Student: This site has an arginine in a loop beside a tryptophan, with helices making up most of the surrounding surface. The target is a Fido domain-containing protein from Sordariomycetes, and the binder is a nanobody.

Target sequence: MNAFSRSMHEFQLLSSISTYSLEHSPLRIMSSAAPCRFLTVAQVKRLHMRHIAKASPTQPAMLESAVNSPVNHEHYGQKDLFVLAGVLAEKIALDHSYQDGNKRTALYAADMFLKMNGHQLQKRTNGESEAEFNEELSDAHVLVATRRWTPEDLGNYYRSIAEALVKNQED

Starting nanobody: EVQLVESGGGLVQPGGSLRLSCAASGGSFRIYAAGWFRQAPGKEREFVAAIDVIRGITAYADSVKGRFTISADNSKNTAYLQMNSLKPEDTAVYYCAKEGVSGSVDWGQGTLVTVSS

In silico complex, binder last:
């Protein structure tokens, strides 16, 4: 094993340690008093058609299951909007509801879910290009799809790039 | 491709302080674990510190705990190693490292730290 292989192994062990530290220093959980708004299957289909391809799901029951998963999680006590977005995105990305574009559909669905609940995913203002931001988003979904991240980790990532929406509210 | 550029190394007296910087391009410290390793002459590269910003976790080698602090500034895409109470035993080339999505590791070219009277 060469020096780089040993260093990679040590780095991987450290990534495993990260779960332990989260249990001892839990992240602040965003509470919500307002009812959560959820996507419908029809809305996700429209996102896929608009942004990826005019195609029907090849596995419609899997799409329905994915869209319902955050509803079920919220019913059983998950109140963090960003974790719910991560659950939605993981299920769409992994369930192969479409022949192609499942990861992109997952991103658009999570983005819409967060917008419906008052948050916008945004590129950093630090000179990050749109291409760099899109690559980071893609890699975040790979991390959850390969189970290096949980849906909660994906939700924490969404939180790190989200801003609260200030809608034009008529008083 | 990811490029990592370290800076901040130099000569310092025992008990002194240095801050190392690692600027990344073509990648991000936000979603990937980042770390510092060091290699003294005639020794194997050893782990110093790591950070995972999304998981909110830091880790340190026992030999540096309480003296070194790793951090990241996502607005500058830069990781830092604050080194306090430096000892001659800390003399080494310090390498920045970043874990990729596949578990591969990207390395910087290193910055020399010398702790000597």
């Amino acid at each position: 094993m060469n020096a780089f292989s040993r260093s990679m192994h040590e780095f991987q062990l450290l990534s495993s340690i990260s779960t332990y530290s989260l249990e001892h220093s839990p992240l602040r959980i965003m509470s919500s008093a307002a009812p959560c708004r959820f996507l419908t299957v029809a809305q996700v289909k429209r996102l896929h058609m608009r942004h990826i391809a005019k195609a029907s799901p090849t596995q419609p029951a899997m799409l329905e299951s994915a869209v319902n998963s955050p509803v079920n999680h919220e019913h059983y006590g998950q109140k963090d909007l960003f974790v719910l977005a991560g659950v939605l995105a993981e299920k769409i990305a992994l369930d192969h509801s479409y022949q192609d574009g499942n990861k992109r559909t997952a991103l658009y669905a999570a983005d819409m879910f967060l917008k419906m609940n008052g948050h916008q995913l945004q590129k950093r203002t630090n000179g990050e290009s749109e291409a760099e931001f899109n690559e980071e988003l893609s890699d975040a979904h790979v991390l959850v799809a390969t189970r290096r991240w949980t849906p909660e980790d994906l939700g924490n990532y969404y939180r790190s790039i989200a801003e609260a929406l200030v809608k034009n509210q008529e008083d | 491709e990811v490029q990592l550029v370290e800076s901040g190394g130099g000569l310092v007296q025992p008990g002194g302080s240095l801050r190392l910087s690692c600027a990344a391009s073509g990648g991000s410290f936000r979603i990937y674990a980042a770390g510092w390793f060091r290699q003294a002459p005639g020794k194997e590269r050893e782990f110093v510190a790591a950070i995972d910003v999304i998981r909110g976790i830091t880790a340190y080698a026992d030999s540096v705990k309480g003296r070194f602090t790793i951090s990241a500034d996502n607005s500058k895409n830069t990781a830092y190693l604050q080194m306090n109470s430096l000892k001659p035993e800390d003399t080494a080339v310090y390498y920045c490292a970043k874990e990729g999505v596949s578990g591969s590791v990207d390395w910087g070219q290193g910055t020399l730290v010398t702790v000597s009277s």

Where does that arginine fit in?

Tutor: It is the target's R148, numbering sequentially along each chain rather than by an antibody scheme. It forms a salt bridge with the binder's E99 and hydrogen bonds to the backbone of G100 and V101, all in CDR3. CDR1 lies near the target's E136 and D139, and CDR2 near its W149 and D153. Every structure and binding effect here is computed, not measured. Each step mutates the template, the best design so far.

Student: Are Y32K and A50V together a gain-of-affinity change?

Tutor: No, they reduce predicted affinity. In CDR1, Y32 lies against the target's D139 and hydrogen bonds to it; lysine touches L143 instead, forming no salt bridge. In CDR2, valine reaches the target's F11 and L14, where alanine only grazes F11. The binder's A33 and V105 gain contacts too, but E99 and G100 lose their bonds to R148. The lost polar bonds may outweigh the added packing.

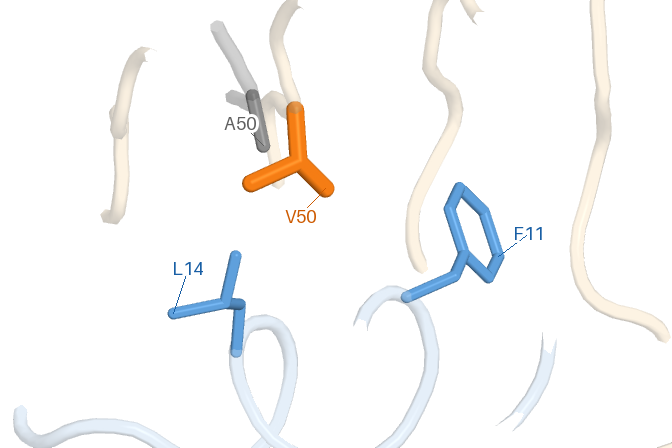
A50V beside the target's F11 and L14, with the old side chain gray, the new one orange and target residues blue. The close-ups each come from a single predicted structure, whose polar contacts are dashed; some don't hold up in repeat predictions, and the text doesn't count them.

Student: Tell me plainly whether A50L with R55M helps or harms binding.

Tutor: It harms predicted binding greatly, and no reliable pose emerges. In the template, CDR2's R55 forms a salt bridge with the target's D153 and a hydrogen bond to the R148 backbone. Methionine's side chain can supply neither, though the larger residue at 50 may also contribute.

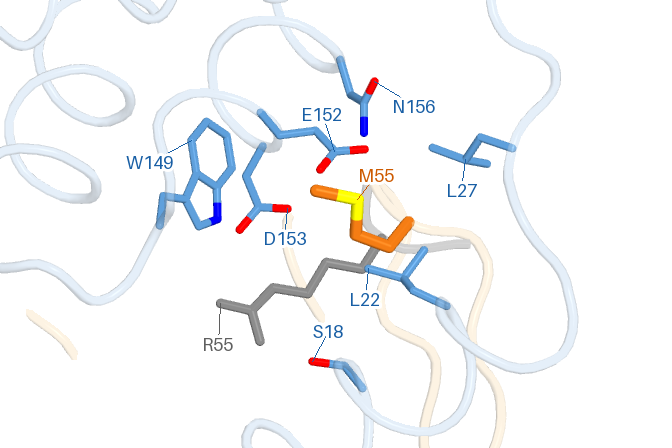
R55M, laid onto the template's pose, near the target's W149, E152 and D153.

Student: Hypothetically, would A50S with R55Y make binding worse or better?

Tutor: Much worse, in the prediction, with the binder's placement again uncertain. Serine is a small, polar change beside the target's F11. Tyrosine can donate a hydrogen bond but has no positive charge for the target's D153, which casts suspicion on losing R55.

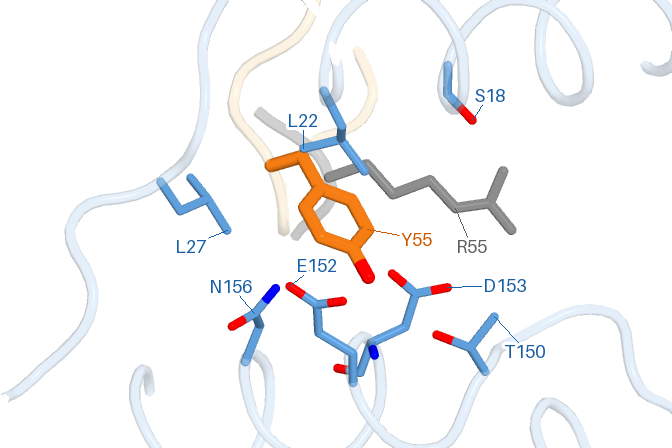
R55Y, overlaid on the template's pose, near the target's E152, D153 and N156.

Student: Can you tell me whether binding gets worse or better with S28Y and R55Y?

Tutor: Most likely far worse; the model finds no convincing arrangement. A bulky ring replaces CDR1's S28, which hydrogen bonds to the target's E136. A50 is intact this time, so losing R55 is the common thread, although it is never mutated alone.

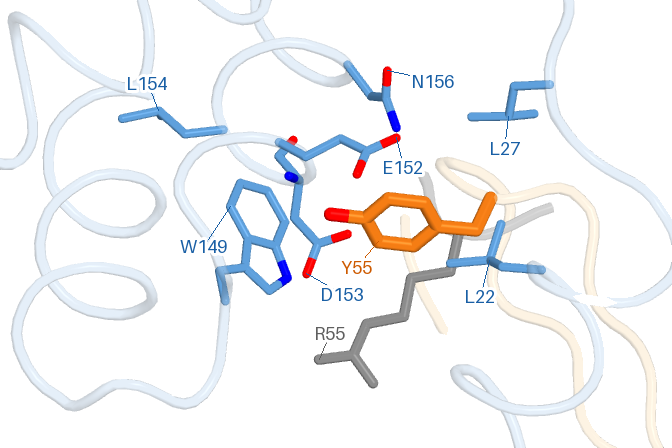
R55Y, placed on the template's pose, with the target's W149, D153 and L154.

Student: Give me a call on I54Q with K98V: keep, cut, or indifferent?

Tutor: Cut; computed binding falls steeply, leaving no dependable pose. CDR2's I54 nestles against the target's W149, N156 and Y157, a largely aromatic patch that polar glutamine may suit poorly. CDR3's K98 has no consistent target contact, but replacing it could disturb the loop.

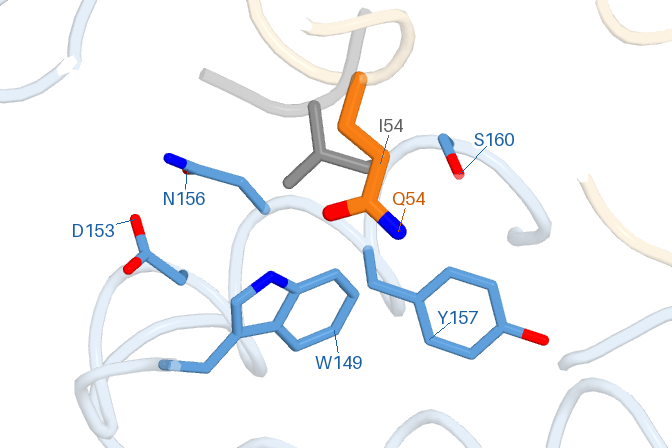
I54Q, superimposed on the template's pose, near the target's W149, N156 and Y157.

Student: Are G100N and S104D a gain-of-affinity pair?

Tutor: Yes, predicted affinity improves, and both enter the template. In CDR3, N100 retains glycine's backbone hydrogen bond to the target's R148, while position 104 makes no lasting contact before or after. The binder's S28 now rests against the target's E136 and Y32 against L143, which V101 leaves. The loops may settle differently, but the contacts don't show which mutation matters.

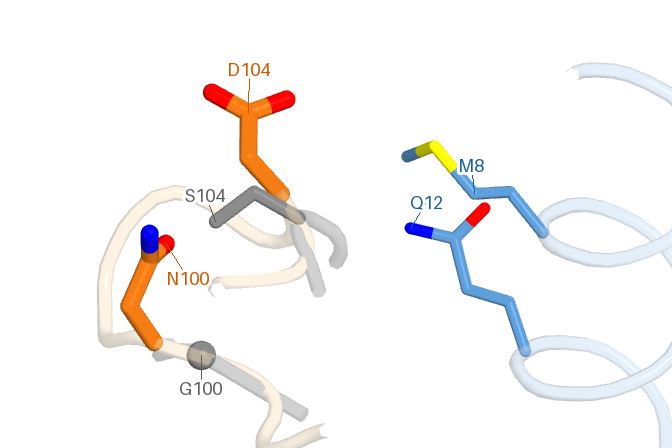
G100N and S104D, with the target's M8 and Q12.

Student: Tell me plainly whether I31Q with A50L helps or harms.

Tutor: It harms modelled binding, so the template stands. CDR1's I31 fits against the target's E136, D139, W149 and Y157. Glutamine adds a hydrogen bond to the E136 backbone but lets go of D139 and Y157. Leucine at 50 meets the target's M8 instead of F11, and the binder's R30 loses packing against E136 and I161. One new hydrogen bond apparently doesn't repay those losses.

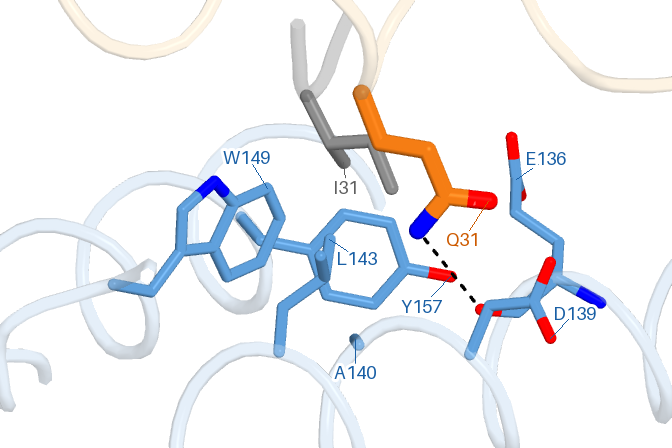
I31Q among the target's E136, D139, W149 and Y157.

Student: Would I31P, G35S and D52T together make binding worse or better?

Tutor: Far worse, as predicted, with no trustworthy pose to inspect. Proline removes I31's branched side chain and constrains the CDR1 backbone. The binder's G35 and D52 only brush the target's F11 and S15, respectively. Losing I31 is a plausible cause, but the three effects can't be separated.

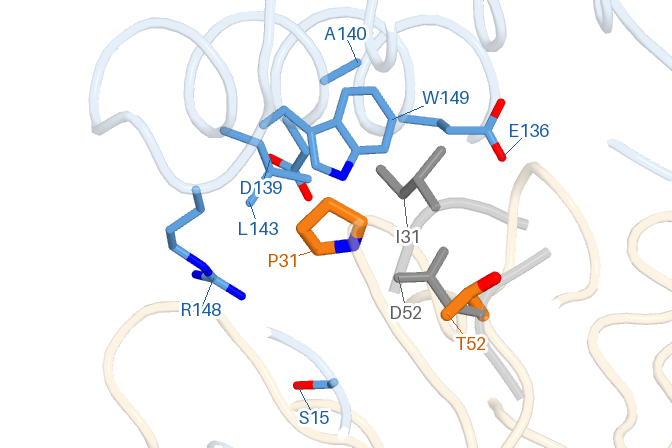
I31P and D52T, laid onto the template's pose, with the target's S15, D139 and W149.

Student: Does binding get worse or better with F29L, E99D and V101L?

Tutor: Better, according to the prediction, and all three carry forward. The shorter D99 preserves the salt bridge to the target's R148, trading a hydrogen bond with S15 for contact with F4. L101 keeps its backbone bond to R148 and shifts from the target's D139 and V142 to V142 and L143, plausibly a better match for a nonpolar side chain. CDR1's position 29 stays off the target.

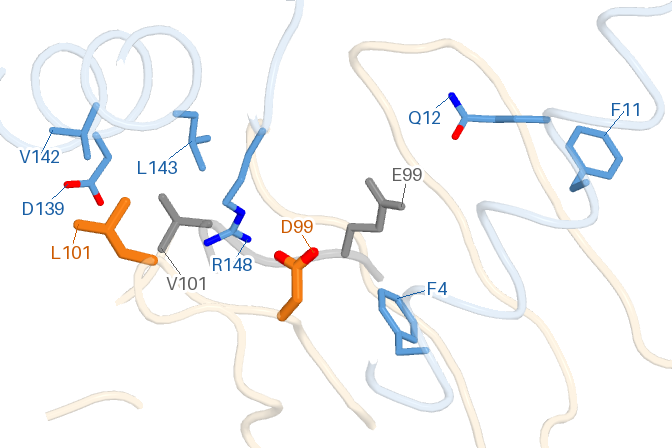
V101L and E99D, with the target's F4, V142, L143 and R148.

Student: Give me a call on A33P with V53Q.

Tutor: Keep both; predicted binding improves, making this the template. In CDR1, proline sits against the target's F11, whereas alanine touches F4. Neither residue at CDR2's position 53 engages the target steadily, but neighboring I54 gains a backbone hydrogen bond to the target's N156. Proline may stiffen its loop usefully, though either mutation could be responsible.

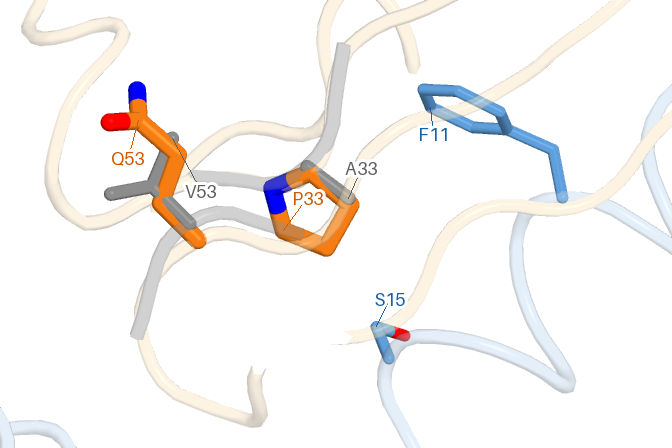
A33P and V53Q, with the old binder laid onto the new pose, beside the target's F11 and S15.

Student: Is P33V with I54T a gain in affinity?

Tutor: No, computed affinity drops. Valine at 33 adds the target's L14 and S15 to its F11 contact, and the binder's V105 reaches F11 too. Threonine at 54 keeps the backbone bond to N156 and touches W149 and D153, but loses isoleucine's packing against N156 and Y157. A smaller, more polar residue probably covers that patch less well, and losing proline may also cost something.

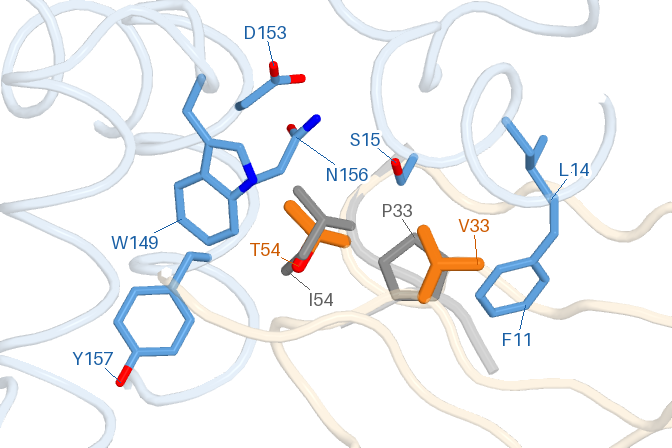
I54T and P33V, with the target's F11, L14, W149 and Y157.

Student: Plainly, does I54Y with D104Y help or harm?

Tutor: It harms predicted binding severely. Tyrosine at 54 touches the same target residues as isoleucine, with a hydrogen bond to the D153 backbone replacing the bond to N156. Position 104 still has no regular partner. The contacts don't explain so large a drop.

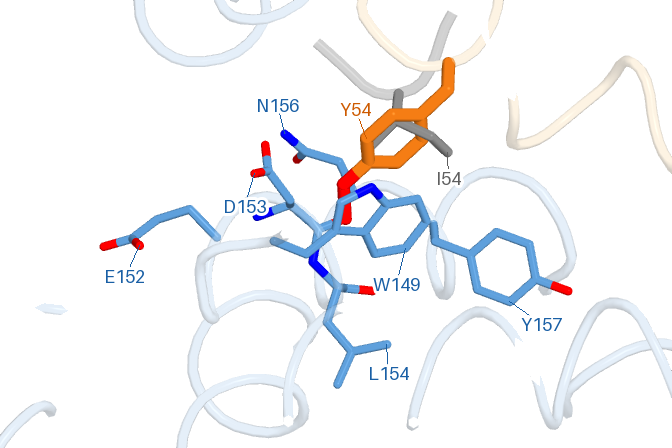
I54Y among the target's W149, D153, N156 and Y157.

Student: Hypothetically, would Y32R with A50W be worse or better?

Tutor: Much worse, the model says. Arginine gains a salt bridge with the target's D139 but gives up tyrosine's packing against D139 and L143. Tryptophan at 50 touches F11, as alanine does, and the binder's I31 gains the target's A140. As with Y32K, positive charge may be a poor substitute for the ring, but both times position 50 also grows.

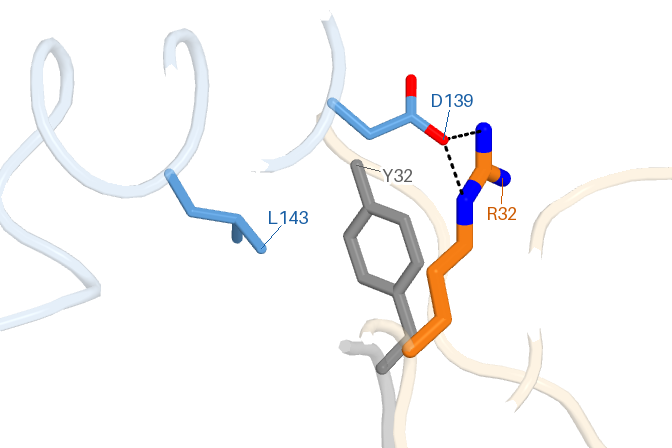
Y32R beside the target's D139 and L143.

Student: Can you tell me whether I31H with D52L makes binding worse or better?

Tutor: Most likely far worse, and the model cannot settle on a pose. Histidine puts a polar ring where I31 meets the target's W149 and Y157, while leucine removes a CDR2 charge near the target's S15. This fits a preference for isoleucine at 31 without proving it.

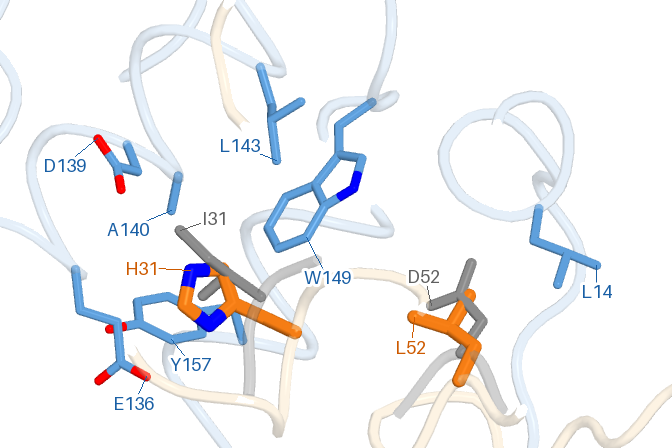
I31H and D52L, with the target's L14, D139, W149 and Y157.

Student: Keep, cut, or indifferent on G35D with R55P?

Tutor: Cut; predicted binding worsens sharply, and no credible pose remains. Proline cannot reproduce R55's bonds to the target's D153 and R148, and it restricts the CDR2 backbone. Aspartate adds bulk and charge at CDR1's G35, which has no stable target contact, so it might disturb the nanobody itself.

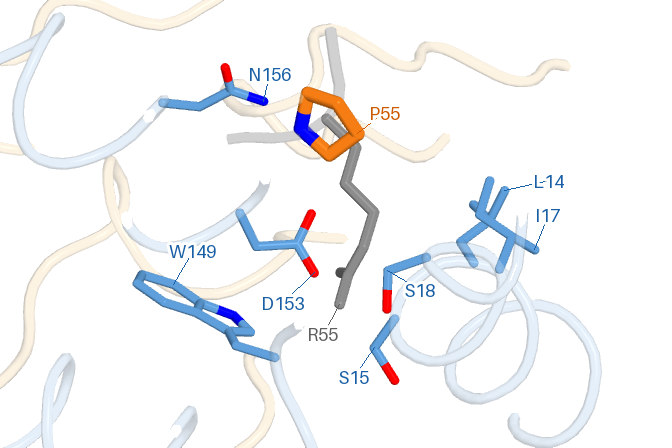
R55P, overlaid on the template's pose, near the target's S18, W149 and D153.

Student: Which design comes out best overall?

Tutor: The one carrying F29L, A33P, V53Q, E99D, G100N, V101L and S104D. Its predicted binding is far better than the starting design's, and its interface is modelled with confidence.

Final nanobody: EVQLVESGGGLVQPGGSLRLSCAASGGSLRIYPAGWFRQAPGKEREFVAAIDQIRGITAYADSVKGRFTISADNSKNTAYLQMNSLKPEDTAVYYCAKDNLSGDVDWGQGTLVTVSS

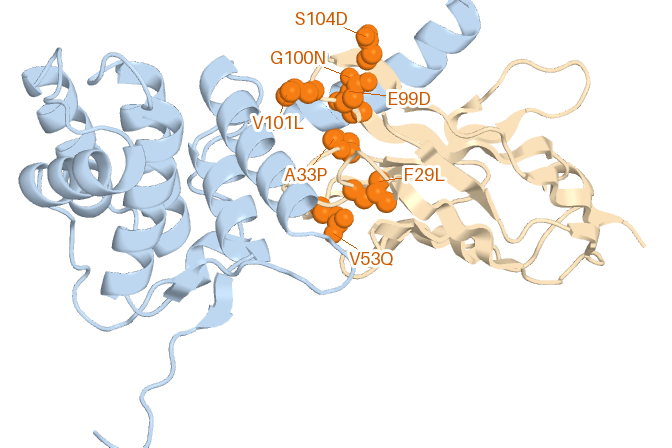
The final complex, with the target pale blue, the binder pale orange and side chains that differ from the start as orange spheres.

Student: So what does this target want from a binder?

Tutor: The predictions favor charged partners alongside well-fitted nonpolar side chains. The target's R148 takes an acid at binder position 99 and backbone hydrogen bonds from 100 and 101. Its D153 pairs with the binder's R55, and its E128 and E136 with R30. Isoleucines at 31 and 54 cover the target's W149 and Y157, tyrosine at 32 meets D139 and L143, and leucine at 101 meets V142 and L143. Proline at 33 and alanine at 50 lie against the target's F11, while the framework's F37, R45 and W107 touch the helix bearing F4, S7 and M8.

The predictions disfavor removing R55, putting polar residues or rings at 31 or 54, swapping Y32 for a positive charge, and replacing A50. Because every mutation comes with others, these are inferences from combinations. They also suggest that a new contact is a poor bargain when it displaces an established one.